# Substitutions in a minibinder against a bacteriophage CI repressor

The starting design is a 66-residue helical minibinder that rests its first two helices against the bacteriophage CI repressor from Sodalis, of which the sequence below may be one domain. All structures and binding effects here are computed predictions, not measurements.

Target sequence: MNYSTKPILTINFKAGGGAVLDRIIQSYGFDTKIEYCKHLGITASNLSMRYKRDLYPSDLVVKCLVNTGVRMEWLTGGQ

Starting design: SEIIRFLFQHVKHYKKQGGGLDFYKENKKDIIKLLKKSGVSDEEIKEVLKKMYILIKKDEDEEENQ

Backbone model:
Amino acid sequence: MNYSTKPILTINFKAGGGAVLDRIIQSYGFDTKIEYCKHLGITASNLSMRYKRDLYPSDLVVKCLVNTGVRMEWLTGGQ
Amino acid sequence: SEIIRFLFQHVKHYKKQGGGLDFYKENKKDIIKLLKKSGVSDEEIKEVLKKMYILIKKDEDEEENQ
Repeated sequence: MNYSTKPILTINFKAGGGAVLDRIIQSYGFDTKIEYCKHLGITASNLSMRYKRDLYPSDLVVKCLVNTGVRMEWLTGGQ
Repeated sequence: SEIIRFLFQHVKHYKKQGGGLDFYKENKKDIIKLLKKSGVSDEEIKEVLKKMYILIKKDEDEEENQ
């Protein structure tokens, strides 16, 4: 029974990695995914494969929180 | 701290995806910056990094119970 909770962030790692990637790129304020790739030092093909696999990008989330000031809840779950 | 719990959730998930100590090594500087931005003392940051390292290595113990 949930009676009095501080919001405990619970991450749905299966909700779709692509949506998280979109929010990451938005957080940096880049107009293109290519700008994001240049920032990270990864290839466009690498980023495209992450979207295709739709896996939660744990490493990129951490980097994003450091490099931006976005809220953890929004970045991971869209809230 | 909320940020510390958040970091450990991500470390655990990265490990399940086949990652390992490379997450720690590649992101150590970023993790330190994030913790400092959140007001975590230098002393506590050292403890977080130590616990994170132990957590990554500890995952291997679960399957040995059989």

On binder helix 1, Phe6 sits among hydrophobic target side chains, while His10 and Tyr14 lie against target Ser58. On helix 2, Asp30 forms a salt bridge with target Lys63, and Leu34 meets target Leu65 and Val66. Each design is made from and compared with the baseline, the best design so far.

## Q9L + I31M

Binder Gln9 hydrogen-bonds to the backbone of target Leu9 and touches Ile11, while binder Ile31 only grazes target Val62. The pair is predicted to be harmless but no improvement, so the baseline stands. The new leucine contacts target Ile11 and Phe13, perhaps offsetting the lost hydrogen bond, and Met31 remains peripheral.

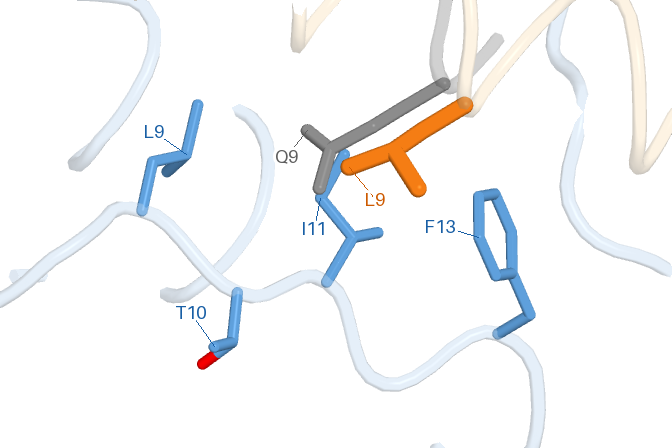
Q9L beside target Leu9, Ile11 and Phe13, with the old side chain gray, the new one orange and target residues blue. Only one of the repeated predictions is pictured each time, with dashes for its possible hydrogen bonds; the discussion ignores those that don't recur across predictions.

## E2L + R5K

Binder Glu2 touches target Met72 near the like-charged Glu73, and binder Arg5 contacts target Ile8 and bonds to the Leu9 backbone. Expected binding is unchanged, and neither substitution is kept. Leu2 still meets Met72, while Lys5 loses the bond. Relief of charge repulsion may balance that loss.

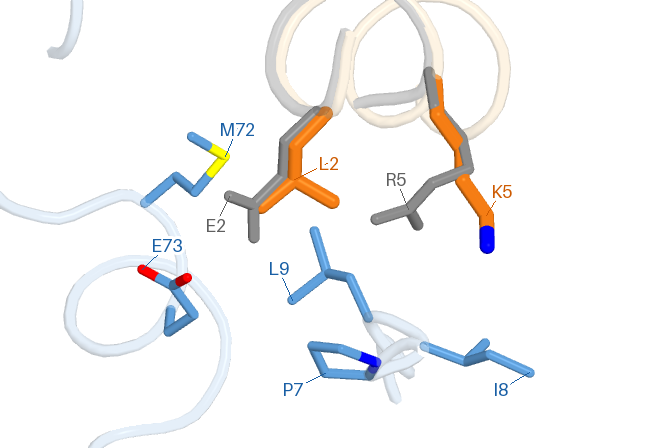
E2L + R5K with target Ile8, Leu9, Met72 and Glu73.

## Q9H

Histidine replaces binder Gln9, which bonds to the target Leu9 backbone. The change is predicted to be neutral and is set aside. His9 lies against target Ile11 and Phe13 without that bond, suggesting that packing can stand in for it.

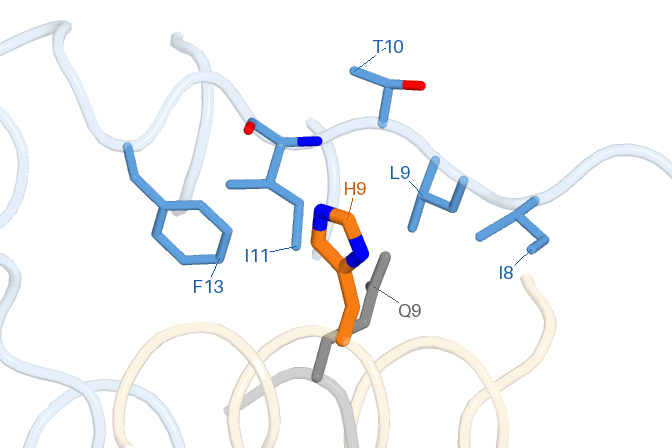
Q9H near target Leu9, Ile11 and Phe13.

## K33Y

Binder Lys33 rests on target Val66. Tyrosine is predicted to be harmless here, with no gain to carry forward. It keeps the Val66 contact, which apparently suits either a lysine's hydrocarbon stem or a ring, although binder Lys37 loses its bond to the Val66 backbone.

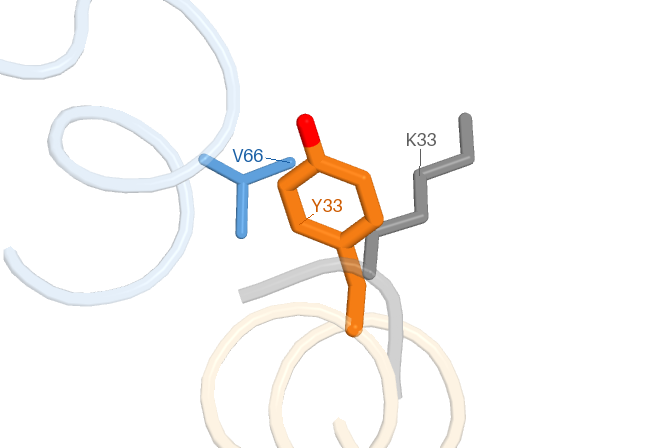
K33Y beside target Val66.

## F6E + Q9Y

Binder Phe6 nestles among target Leu9, Ile11, Val61, Leu65, Met72 and Thr76, with Gln9 bonded to the target backbone nearby. This design is expected to be a far weaker binder and is dropped. It has no reliably modelled placement. A likely cause is the cost of burying a carboxylate in a hydrophobic patch, though Tyr9 may contribute.

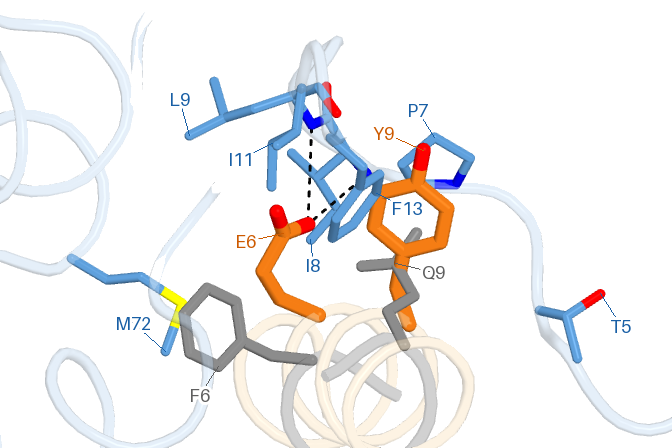
F6E + Q9Y with target Leu9, Ile11, Phe13 and Met72.

## R5I + H10Q

Binder Arg5 engages target Ile8 and Leu9, while binder His10 bonds to target Tyr56 and touches Ile11, Ser58 and Val61. The predicted effect is neutral, leaving the baseline in place. Ile5 only brushes target Lys6. Gln10 stays against Tyr56 and bonds to Ser58, so one polar contact may replace another.

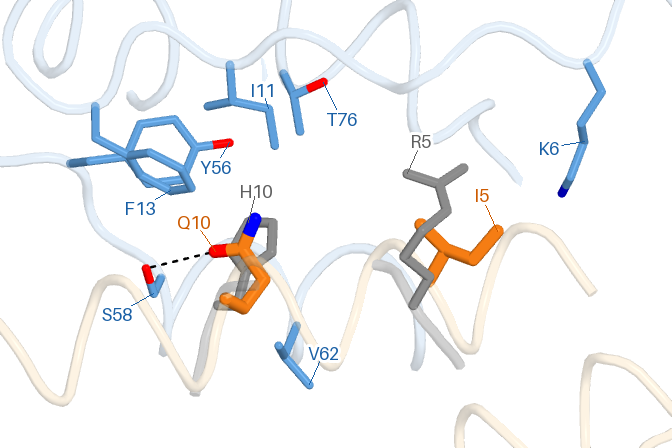
R5I + H10Q with target Lys6, Ile11, Tyr56 and Ser58.

## Q9V + L34V

Binder Gln9 contacts target Leu9 and Ile11, and binder Leu34 covers target Leu65 and Val66. Together the valines are predicted to be harmless, but are not retained. Val9 gives up the backbone bond and touches target Phe13, while Val34 keeps both partners, which may explain the tolerance.

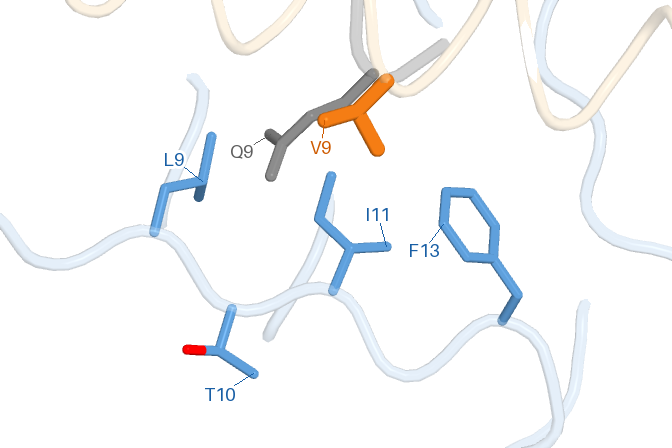
Q9V near target Leu9, Ile11 and Phe13.

## N27K + K37E

Binder Asn27 hydrogen-bonds to target Lys63, and binder Lys37 to the target Val66 backbone. The pair is predicted to be harmful and is discarded. Its docking is uncertain, but Lys27 could repel Lys63, and a glutamate side chain cannot donate a hydrogen bond to a backbone carbonyl.

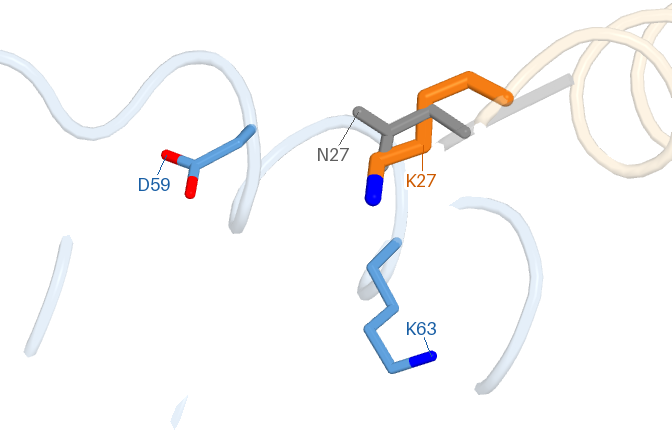
N27K with target Asp59 and Lys63.

## L34V

Binder Leu34, which lies on target Leu65 and Val66, is now shortened on its own. The substitution is predicted to be helpful and enters the baseline. Val34 keeps the same partners, while binder Gln9 gains a bond to the target Ile11 backbone and binder Tyr14 bonds to target Ser58 and the Tyr56 backbone. Some helix 1 packing is lost. The smaller side chain may let the binder settle differently.

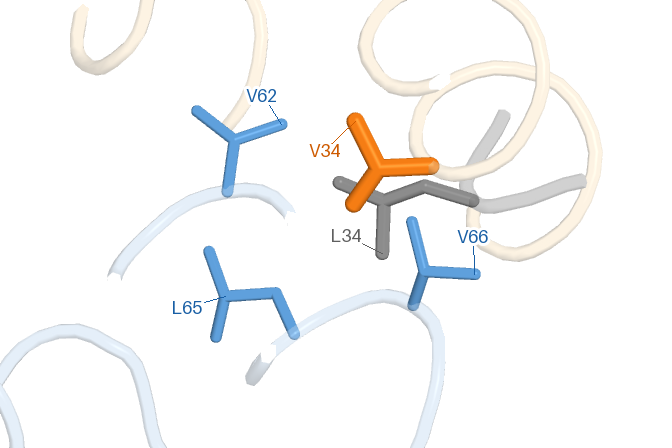
L34V beside target Val62, Leu65 and Val66.

## F6L + Q9L

Binder Phe6 fills the hydrophobic patch, and Gln9 now bonds to the backbone of target Leu9 and Ile11. A weaker binder is expected, so the baseline holds. Leu6 misses target Val61, Leu65 and Thr76, and the hydrogen bonds from binder positions 9 and 14 disappear. Leucine may be too small for the patch, though its effect is not isolated.

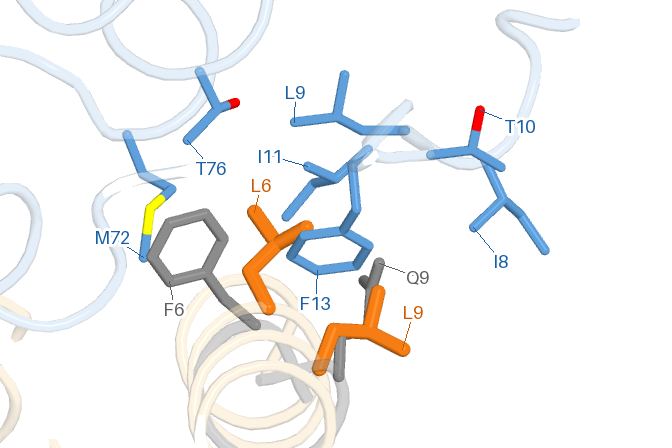
F6L + Q9L with target Leu9, Ile11, Phe13 and Met72.

## F6R + K33L

These substitutions replace binder Phe6 in the hydrophobic patch and Lys33 beside target Val66. They are predicted to be very harmful and are rejected. No dependable bound arrangement emerges. Since position 33 tolerates tyrosine, the likelier cause is arginine's charge among nonpolar residues.

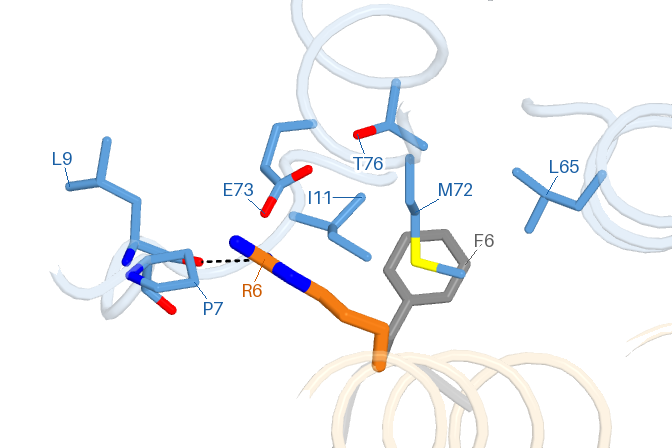
F6R with target Leu9, Ile11, Leu65 and Met72.

## I3E + D30P

Binder Ile3 skims target Leu65 and Met72, while binder Asp30 pairs with target Lys63. The result is expected to be a much weaker binder and is not kept. Glu3 touches Met72, and Pro30 meets target Val66 with no salt bridge. Proline may also distort helix 2, and Glu3 brings charge to a nonpolar surface.

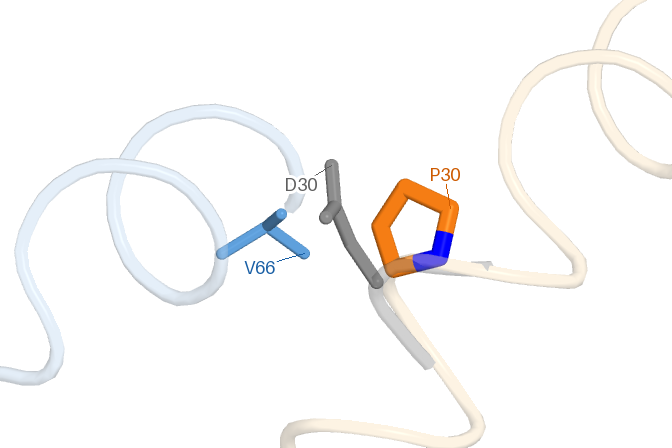
D30P near target Val66, with the old binder laid onto the new pose.

## I3H + D30E

The same binder residues change again: Ile3 at the patch's edge and Asp30 opposite target Lys63. This pair is predicted to be harmful, and the baseline remains. His3 contacts target Met72 and Glu30 preserves the salt bridge, but binder Tyr14 loses its hydrogen bonds and Val34 leaves target Leu65. Either larger side chain might shift the binder.

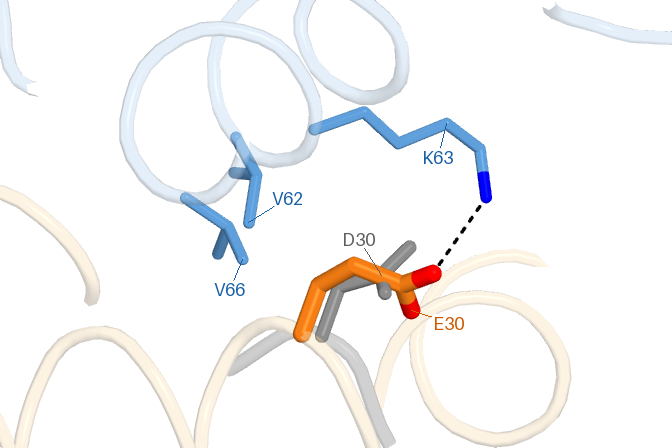
D30E with target Val62, Lys63 and Val66.

## Y14E + E47K

Binder Tyr14 bonds to target Ser58 and the Tyr56 backbone, whereas Glu47, on binder helix 3, has no lasting target contact. This design is expected to be a far stronger binder and becomes the baseline. Glu14 keeps a bond to Ser58, and binder Gln9, His13 and Phe23 gain contacts with target Phe13, Tyr56 and Asp59, respectively. A carboxylate is a good acceptor for a serine hydroxyl and may fit better than the bulky ring, although Lys47 could contribute indirectly.

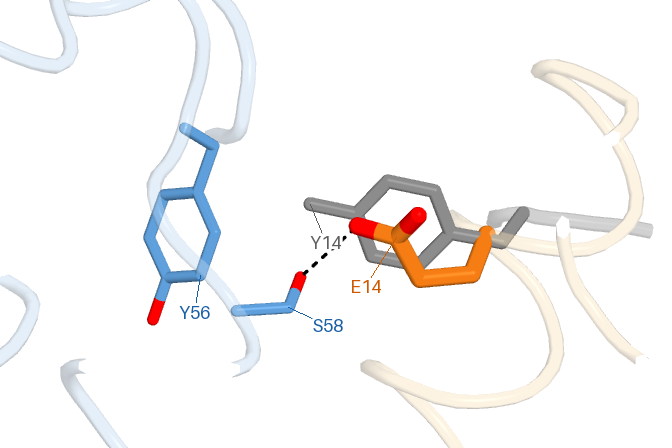
Y14E beside target Tyr56 and Ser58.

## E14K + D30E

Binder Glu14 bonds to target Ser58, and binder Asp30 pairs with target Lys63 and touches Val66. The combination is predicted to be very harmful and is dropped. Lys14 and Glu30 stay against these partners, but neither the hydrogen bond nor the salt bridge survives, which plausibly explains the decline.

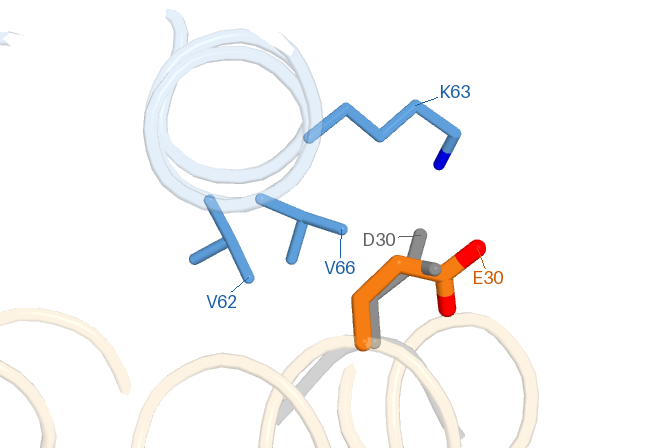
D30E near target Val62, Lys63 and Val66.

## Q9F + E14D

Binder Gln9 bonds to the backbone of target Leu9 and Ile11, and binder Glu14 to target Ser58. A much weaker binder is expected, and neither change is retained. Phe9 contacts target Ile11 and Phe13 without the backbone bonds, while Asp14 scarcely reaches Ser58. Because earlier designs tolerate changes at position 9, aspartate's shorter reach is the likelier cause.

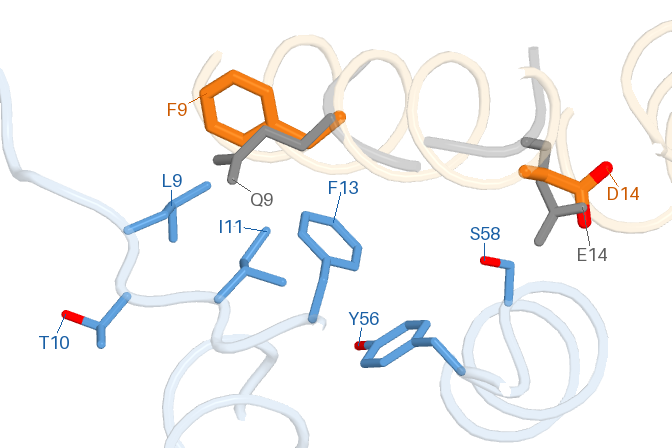
Q9F + E14D with target Ile11, Phe13, Tyr56 and Ser58.

## V34L + S38N

Binder Val34 touches target Leu65 and Val66, while binder Ser38 makes no consistent target contact. The pair is predicted to be helpful and is carried forward. The restored Leu34 has the same partners, Asn38 stays off the interface, and binder His10 gains target Phe13 as some packing elsewhere is lost. These contacts do not clearly explain the gain. Given the earlier benefit of valine, the preferred size at position 34 may depend on the surrounding sequence.

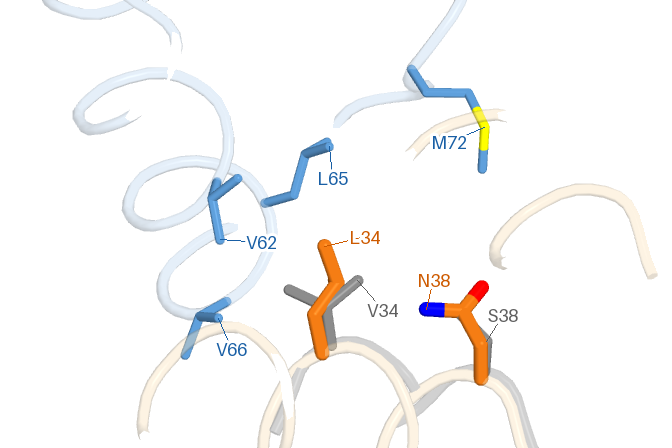
V34L + S38N with target Val62, Leu65, Val66 and Met72.

## E43K

Binder Glu43 sits on helix 3 without a steady target partner. Reversing its charge is predicted to be harmless but no better, so the baseline is unchanged. Lys43 also stays clear of the target, probably explaining the tolerance, although binder Arg5 gains a bond to target Thr10.

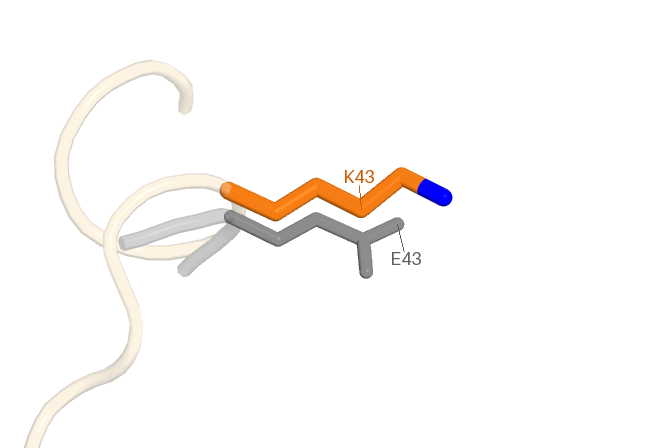
E43K, with no target residue close enough to be drawn.

## Y14E + S38N + E47K

The best design overall comes from the V34L + S38N step. With Leu34 restored, it differs from the start by Y14E + S38N + E47K. It is expected to be a far stronger binder than the start, and its interface is modelled with confidence.

Final sequence: SEIIRFLFQHVKHEKKQGGGLDFYKENKKDIIKLLKKNGVSDEEIKKVLKKMYILIKKDEDEEENQ

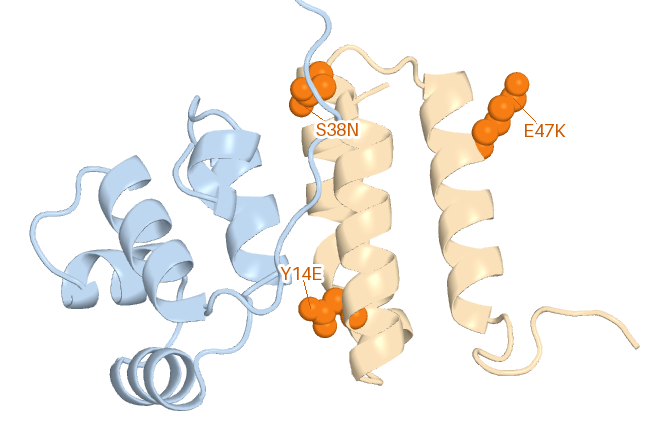
The final complex, with the target pale blue, the binder pale orange and the side chains that differ from the start as orange spheres.

On helix 1, the predictions favor a large hydrophobic side chain, here Phe6, in the patch around target Leu9, Ile11 and Met72. They also favor an acceptor at position 14 long enough to reach target Ser58, as glutamate is, although this position never changes alone. Polar His10 and Gln9 bond to target Tyr56 and the target backbone, respectively, but both appear replaceable in the starting design.

On helix 2, the predictions favor Asp30 opposite target Lys63, an aliphatic residue at position 34 against target Leu65 and Val66, and a donor such as Lys37 for the nearby target backbone. Judging from paired substitutions, they disfavor a charged or smaller residue at position 6, lysine or aspartate at 14, proline or glutamate at 30, and Lys27 combined with Glu37.